# Redesigning a minibinder against a bacterial UPF0175 family protein

The target was a UPF0175 family protein from bacteria.

Target sequence: MALSLDVQIPEHLKTTLELAGYSPETLSREARRTLAAYLYTRNILTLAQAAELADMPVREFIPFLAGMGLPVINYPPDELAHDIESIEWQIQER

Starting binder sequence: SESREEAWRSAMRELIPLMARFNEAIESGDFDLESILEALRRLISIGRIALKNAPDEEQARQARRILEDLKTLFEYYEEELEEQ

In silico complex, binder last:
């Protein structure tokens, strides 16, 4: 059985979104694509899995990530990247 | 043992900068498909070394995931080159 999510939009925001050209359908589609990209960049989903969640073929999902300014290959084992970033933080905060 | 862990660290130190350069090339759009595929072959080769020498199951899982994504990218860019 598929997982279904319920996202409530505060009533006072509906008019703003409608004036910007969004419908419930387009908001749902954008939410799926954004969530997929997020879960990919967080190393939760593989590239293929994220594309599936976004309801996009991989050939469309790759440029979608690039167009959002997101890495196409997710960055590294957190341990090394974290160590490098931590060192730079320590130097700057002194 | 120690030799295996050293091979792991060496592979990861090479893999990380190459992944960064790959992402930069894609973002800038300044690349040719043959160069992209060569970079992906190198990334996959290093990733396999990282997987073989992973010091624990967590690192092995991460290496497997990276390799899976690299294969997906390689197949995509390979199809792009064939369509040129």

Nothing was measured in the lab, so every structure and outcome described here is a computational prediction.

## 1. N23D and E68K

With N23D and E68K in the binder, predicted binding was weaker, and the starting design remained the running best. N23, on helix 1, had rested against target P71 and I73 and hydrogen-bonded to the backbone of V72 and I73. Aspartate kept the hydrogen bonds but lost the packing against I73. On helix 3, K68 met target T46 just as the glutamate had. A charge may be less welcome than a neutral amide beside this hydrophobic loop, although the charge reversal at 68 could also have contributed.

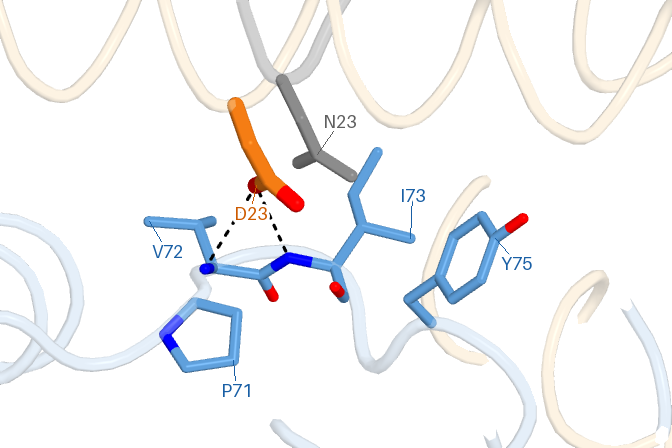
Close-up of N23D near target P71, V72, I73 and Y75, with the old side chain gray, the new one orange and target residues blue. Only one of the repeated predictions is pictured each time, with dashes for its possible hydrogen bonds; some don't hold up in repeat predictions, and the text doesn't count them.

## 2. R65L and E68Y

The helix 3 edits R65L and E68Y were predicted to be damaging and were dropped. Binder R65 had lain against target N43, whereas the shorter, branched leucine only grazed T46. Y68 gave up the glutamate's contact with T46 and found no lasting partner. Binder I16 picked up target I84, but this apparently did not make up for the looser hold on the N43–T46 loop.

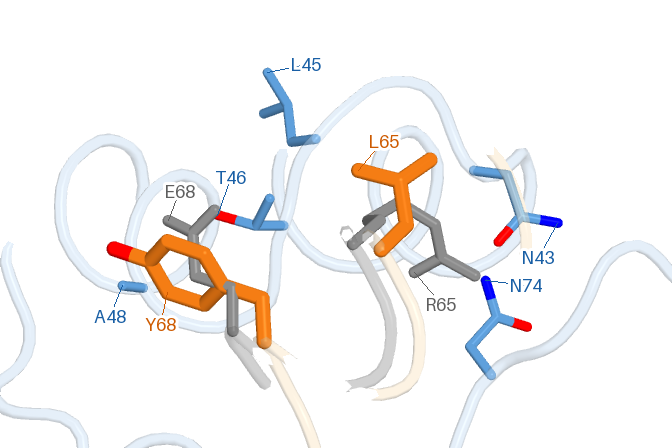
Close-up of R65L and E68Y with target N43, L45, T46, A48 and N74.

## 3. W8Y and R65M

The mutant carrying W8Y and R65M came out ahead in the prediction and became the running best. On helix 1, W8 had made no lasting contact, while tyrosine reached target L80. M65 kept the arginine's contact with target N43 and extended it to L45 and T46. Methionine is unbranched and flexible, which may let it follow this loop better than leucine could. Both edits added packing, so neither can take sole credit.

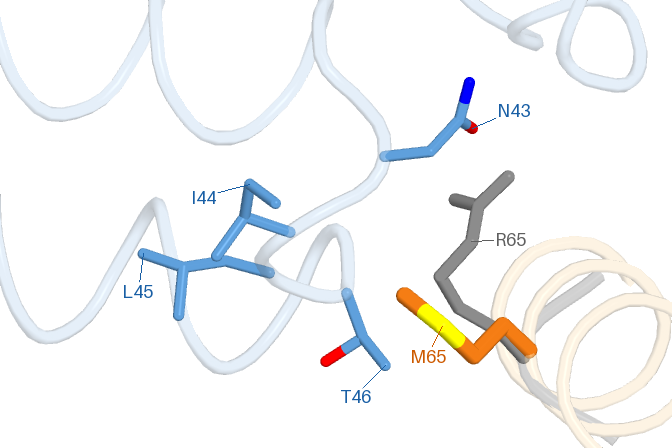
Close-up of R65M with target N43, I44, L45 and T46, the old binder laid onto the new pose.

## 4. R9K, R13Y and E83D

Together, R9K, R13Y and E83D were predicted to be tolerated, with no real gain, and were not kept. On helix 1, K9 exchanged a glancing contact with target I84 for packing against I87, and Y13 added I84 to the arginine's contact with E88. At the end of helix 3, the shorter D83 lost the glutamate's salt bridge to target R59. The gains and the loss may have cancelled, or these peripheral positions may simply matter little.

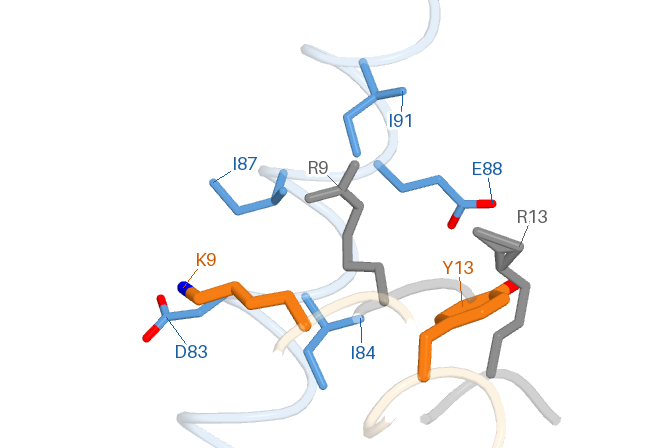
Close-up of R9K and R13Y with target D83, I84, I87, E88 and I91.

## 5. R9K, N23F and I26M

Combining R9K, N23F and I26M was predicted to destabilize the complex, so the running best stood. F23 only brushed target P71 and I73, and the backbone hydrogen bonds were gone. M26 grazed target I73 in place of V72, and K9 moved from target I84 to E88. The binder shifted, making new contacts elsewhere but pulling its M12 and I16 off target P76 and its M19 off I73. A phenyl ring cannot replace an amide's hydrogen bonds, and their loss plausibly let helix 1 slip.

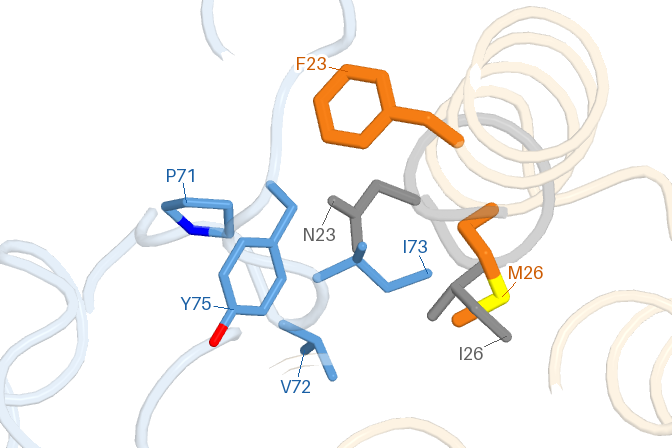
Close-up of N23F and I26M with target P71, V72, I73 and Y75.

## 6. Y8M, N23V and E83Y

Predicted binding was far weaker with Y8M, N23V and E83Y, and all were discarded. M8 lost target L80, V23 lost both the packing and the hydrogen bonds to the P71–I73 loop, and Y83 replaced the salt bridge to target R59 with a faint touch. The binder moved again, and its M12 and I16 left target P76. The damage cannot be apportioned, but as with phenylalanine, a nonpolar residue at 23 accompanied a displaced binder.

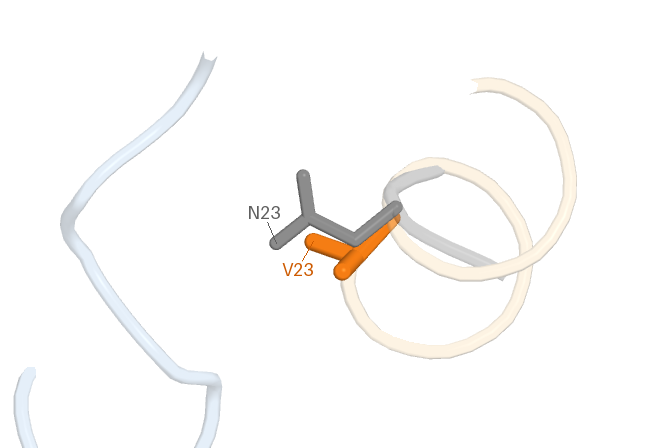
Close-up of N23V, with the old binder laid onto the new pose.

## 7. D69L, L73T and Y76V

The edits D69L, L73T and Y76V, all on one face of helix 3, were predicted to diminish binding severely and were not carried forward. No reliable arrangement of the complex emerged, so only the old contacts can be read. Binder D69 had lain against target T46 and L47 and hydrogen-bonded to the L47 backbone. Binder L73 had nestled among target L47, I62, V72 and I73, and binder Y76 had covered R59 and I62. Removing that hydrogen bond while shrinking the side chains beside it probably left helix 3 too little to hold.

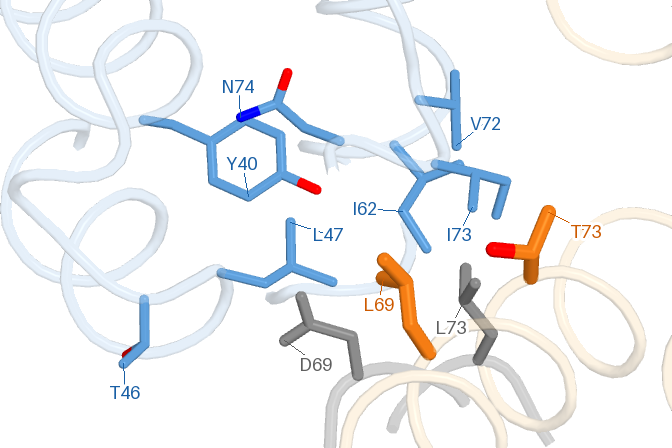
Close-up of D69L and L73T with target Y40, T46, L47, I62, V72, I73 and N74.

## 8. R61F and Y76F

With R61F and Y76F, the mutant came out behind in the prediction and was set aside. Binder R61 had only skimmed target N43, and phenylalanine there made no stable contact. F76 lay against target R59 and I62 as the tyrosine had. The contacts do not explain the loss, though the missing hydroxyl or an exposed hydrophobic ring at 61 might be responsible.

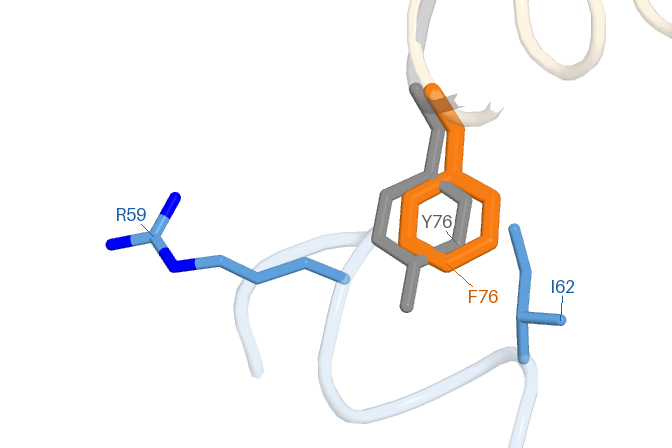
Close-up of Y76F with target R59 and I62.

## 9. M19I, D32T and I66L

The combination of M19I, D32T and I66L was predicted to boost binding and became the running best. I19, on helix 1, kept the methionine's contacts with target I73 and Y75, and position 32, in a binder loop, stayed clear of the target. On helix 3, L66 met target Y75 where isoleucine had met P76. Binder M12 also gained Y75 and binder I26 settled against V72, while A20 left Y75. A better hydrophobic fit around the Y75 ring is a reasonable inference, though no edit was tested alone.

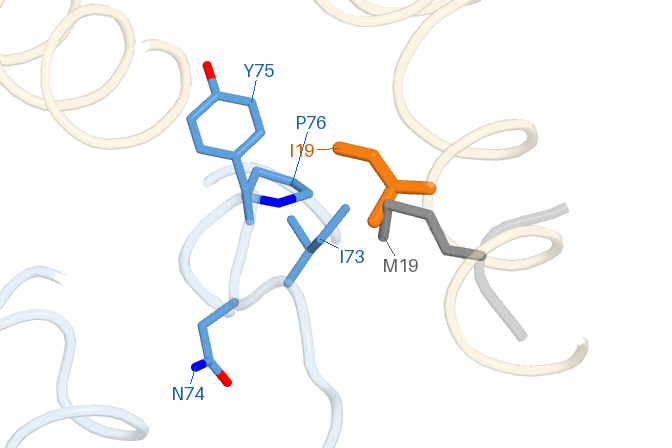
Close-up of M19I with target I73, N74, Y75 and P76.

## 10. A20K and Y76T

A20K with Y76T was predicted to be advantageous, and this mutant took over as the running best. Neither alanine nor lysine at binder position 20 held the target. T76 kept target R59 and exchanged I62 for V58, while the neighboring binder Y77 took up I62. The smaller side chain may have made room for that ring. Threonine also retains a hydroxyl, which the valine and phenylalanine tried here lacked, but an indirect benefit from K20 cannot be excluded.

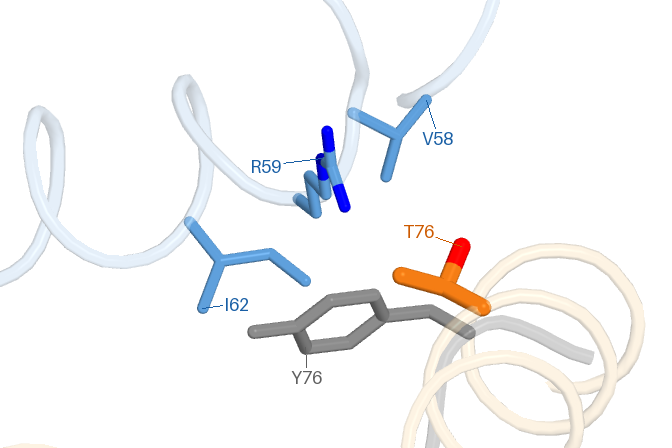
Close-up of Y76T with target V58, R59 and I62.

## 11. L66Y and L73K

Predicted binding was essentially unchanged by L66Y and L73K, so neither was adopted. Y66 kept target Y75 and added I73. K73 lost target I62 but still lay along L47, V72 and I73, and it hydrogen-bonded to Y40 and the V72 backbone. Lysine's long aliphatic stem can evidently stand in for much of a leucine when its amino group finds partners, something the short threonine was unlikely to manage.

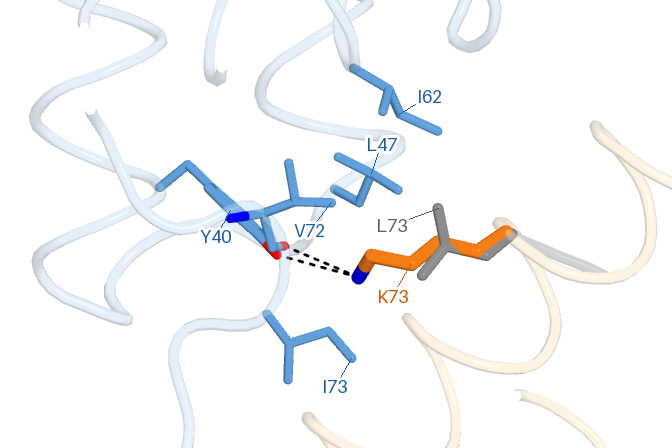
Close-up of L73K with target Y40, L47, I62, V72 and I73.

## 12. M12A, R61Y and E78L

The mutant with M12A, R61Y and E78L came out level in the prediction, leaving the running best in place. Binder M12 had spread across target Y75, P76, L80 and I84, whereas alanine lost P76 and only grazed the rest. Binder positions 61 and 78 had no lasting contact before or after. Binder I16 moved onto Y75, perhaps compensating in part. Despite its broad footprint, M12 appeared dispensable in this setting.

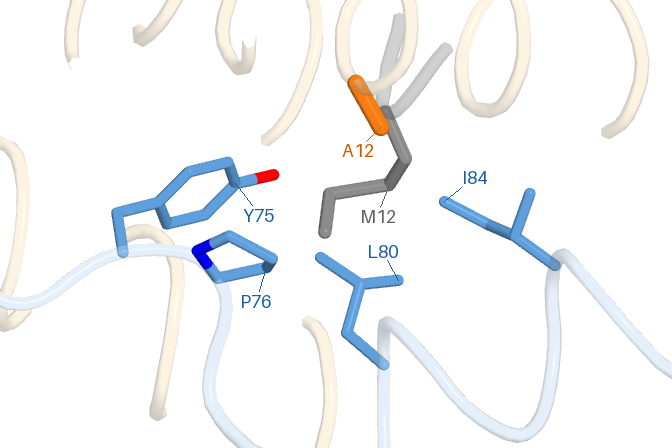
Close-up of M12A with target Y75, P76, L80 and I84.

## 13. L66G, D69E and E80D

Introducing L66G, D69E and E80D was predicted to weaken binding, and the edits were rejected. G66 kept only a trace of the contact with target Y75, and glycine also tends to loosen a helix. The longer E69 abandoned target T46 and L47, including the backbone hydrogen bond, for Y40 and the backbone of N74. Binder D80 turned a marginal contact with target R59 into a salt bridge, which apparently could not offset these changes.

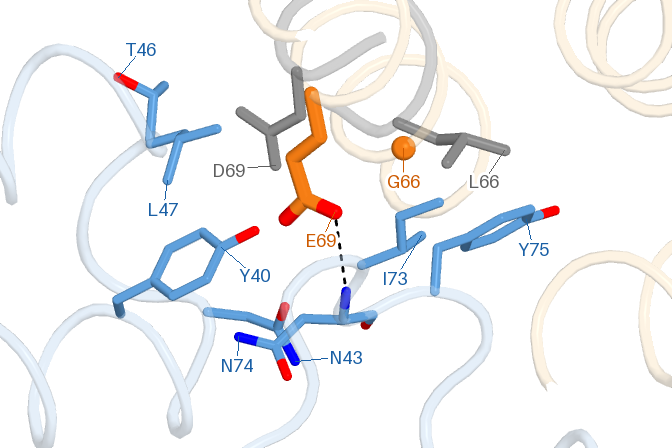
Close-up of D69E and L66G with target Y40, N43, T46, L47, I73, N74 and Y75.

## 14. N23E and Y77L

N23E paired with Y77L was predicted to destabilize the complex and was not retained. E23 preserved the hydrogen bonds to the backbone of target V72 and I73, but its packing moved from I73 to V72, which binder I26 no longer reached. L77 lost the tyrosine's contact with target I62. Either edit could be at fault, but as with aspartate, hydrogen bonding from an acidic residue at 23 did not preserve the predicted binding.

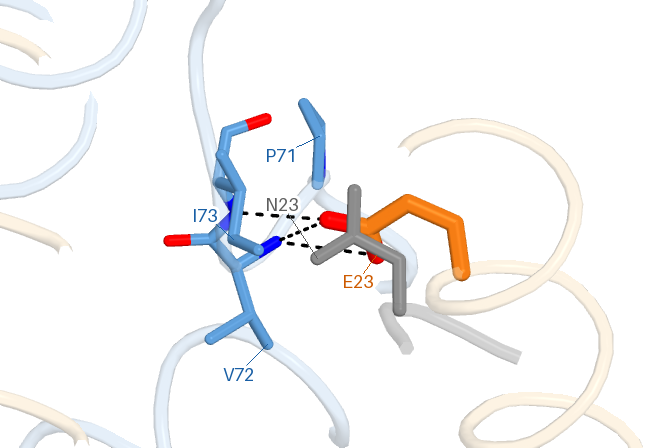
Close-up of N23E with target P71, V72 and I73.

## 15. L15F, I19M and D69N

The prediction hardly moved with L15F, I19M and D69N, and the running best was unchanged. F15 contacted target I73 in place of Y75, and M19 covered both, as isoleucine had. N69 lost target T46 but kept L47 and its backbone hydrogen bond. Set beside leucine and glutamate, this suggests that position 69 needs a short hydrogen-bonding side chain more than a negative charge.

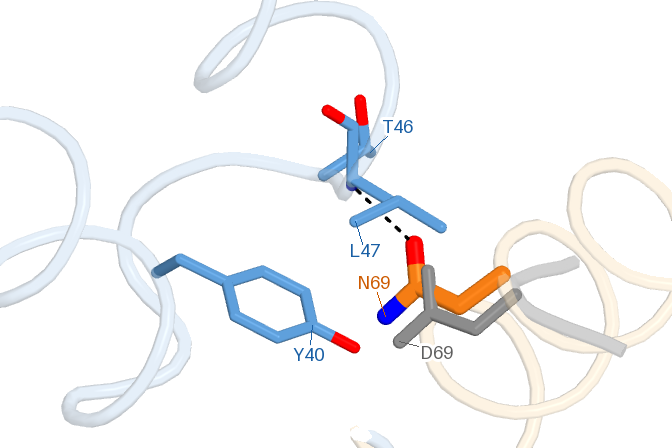
Close-up of D69N with target Y40, T46 and L47.

## 16. R13K, F22D and E83R

R13K, F22D and E83R were predicted to be tolerated, without improvement, and were left out. K13 met target E88 as arginine had. D22 retained little of the phenylalanine's contact with target I73, but binder I26 moved onto that residue, possibly covering the gap. Binder E83 no longer held the target in the running best, and R83 brought a like charge near target R59 without an evident net penalty.

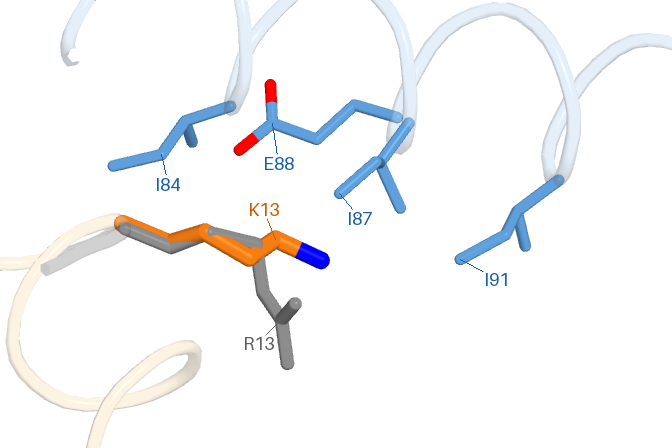
Close-up of R13K with target I84, I87, E88 and I91.

## The final design

The best design overall was mutant 10, carrying W8Y, M19I, A20K, D32T, R65M, I66L and Y76T. Its predicted binding was far stronger than that of the start, and its interface was modelled with confidence.

Final binder sequence: SESREEAYRSAMRELIPLIKRFNEAIESGDFTLESILEALRRLISIGRIALKNAPDEEQARQARMLLEDLKTLFETYEEELEEQ

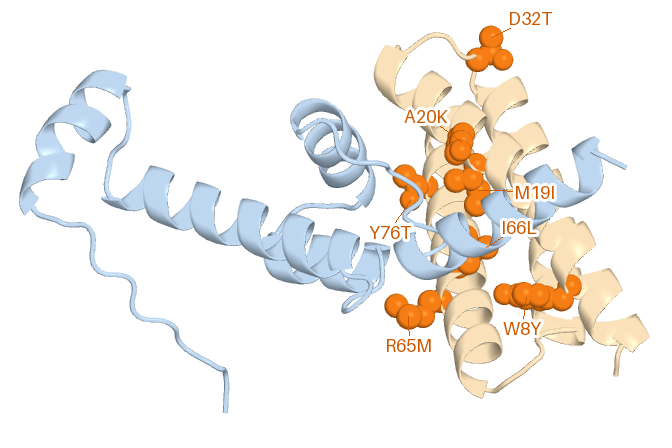
The whole final complex, with the target pale blue, the binder pale orange and side chains that differ from the start as orange spheres.

## What this target wants from a binder

The predictions favor a binder that holds the target's P71–P77 loop between helices 1 and 3, with hydrophobic packing anchored by hydrogen bonds to the target backbone. Because edits always came in groups, each single-position preference is an inference.

On helix 1, the clearest preference is asparagine at 23, bonding to the backbone of target V72 and I73. Isoleucine or methionine at 19 suits target I73 and Y75. On helix 3, the predictions favor aspartate or asparagine at 69 for the target's L47 backbone, and leucine at 73 for the patch formed by target L47, I62, V72 and I73, with lysine a tolerated alternative. They also favor methionine at 65 by target N43, leucine or tyrosine at 66 against target Y75, and threonine at 76 with tyrosine at 77 over target V58, R59 and I62. Binder positions 12, 13, 22 and 83 appear more forgiving.

The predictions argue against acidic or nonpolar replacements at 23, leucine or glutamate at 69, glycine at 66, and shrinking 73 and 76 while also removing the hydrogen bond at 69.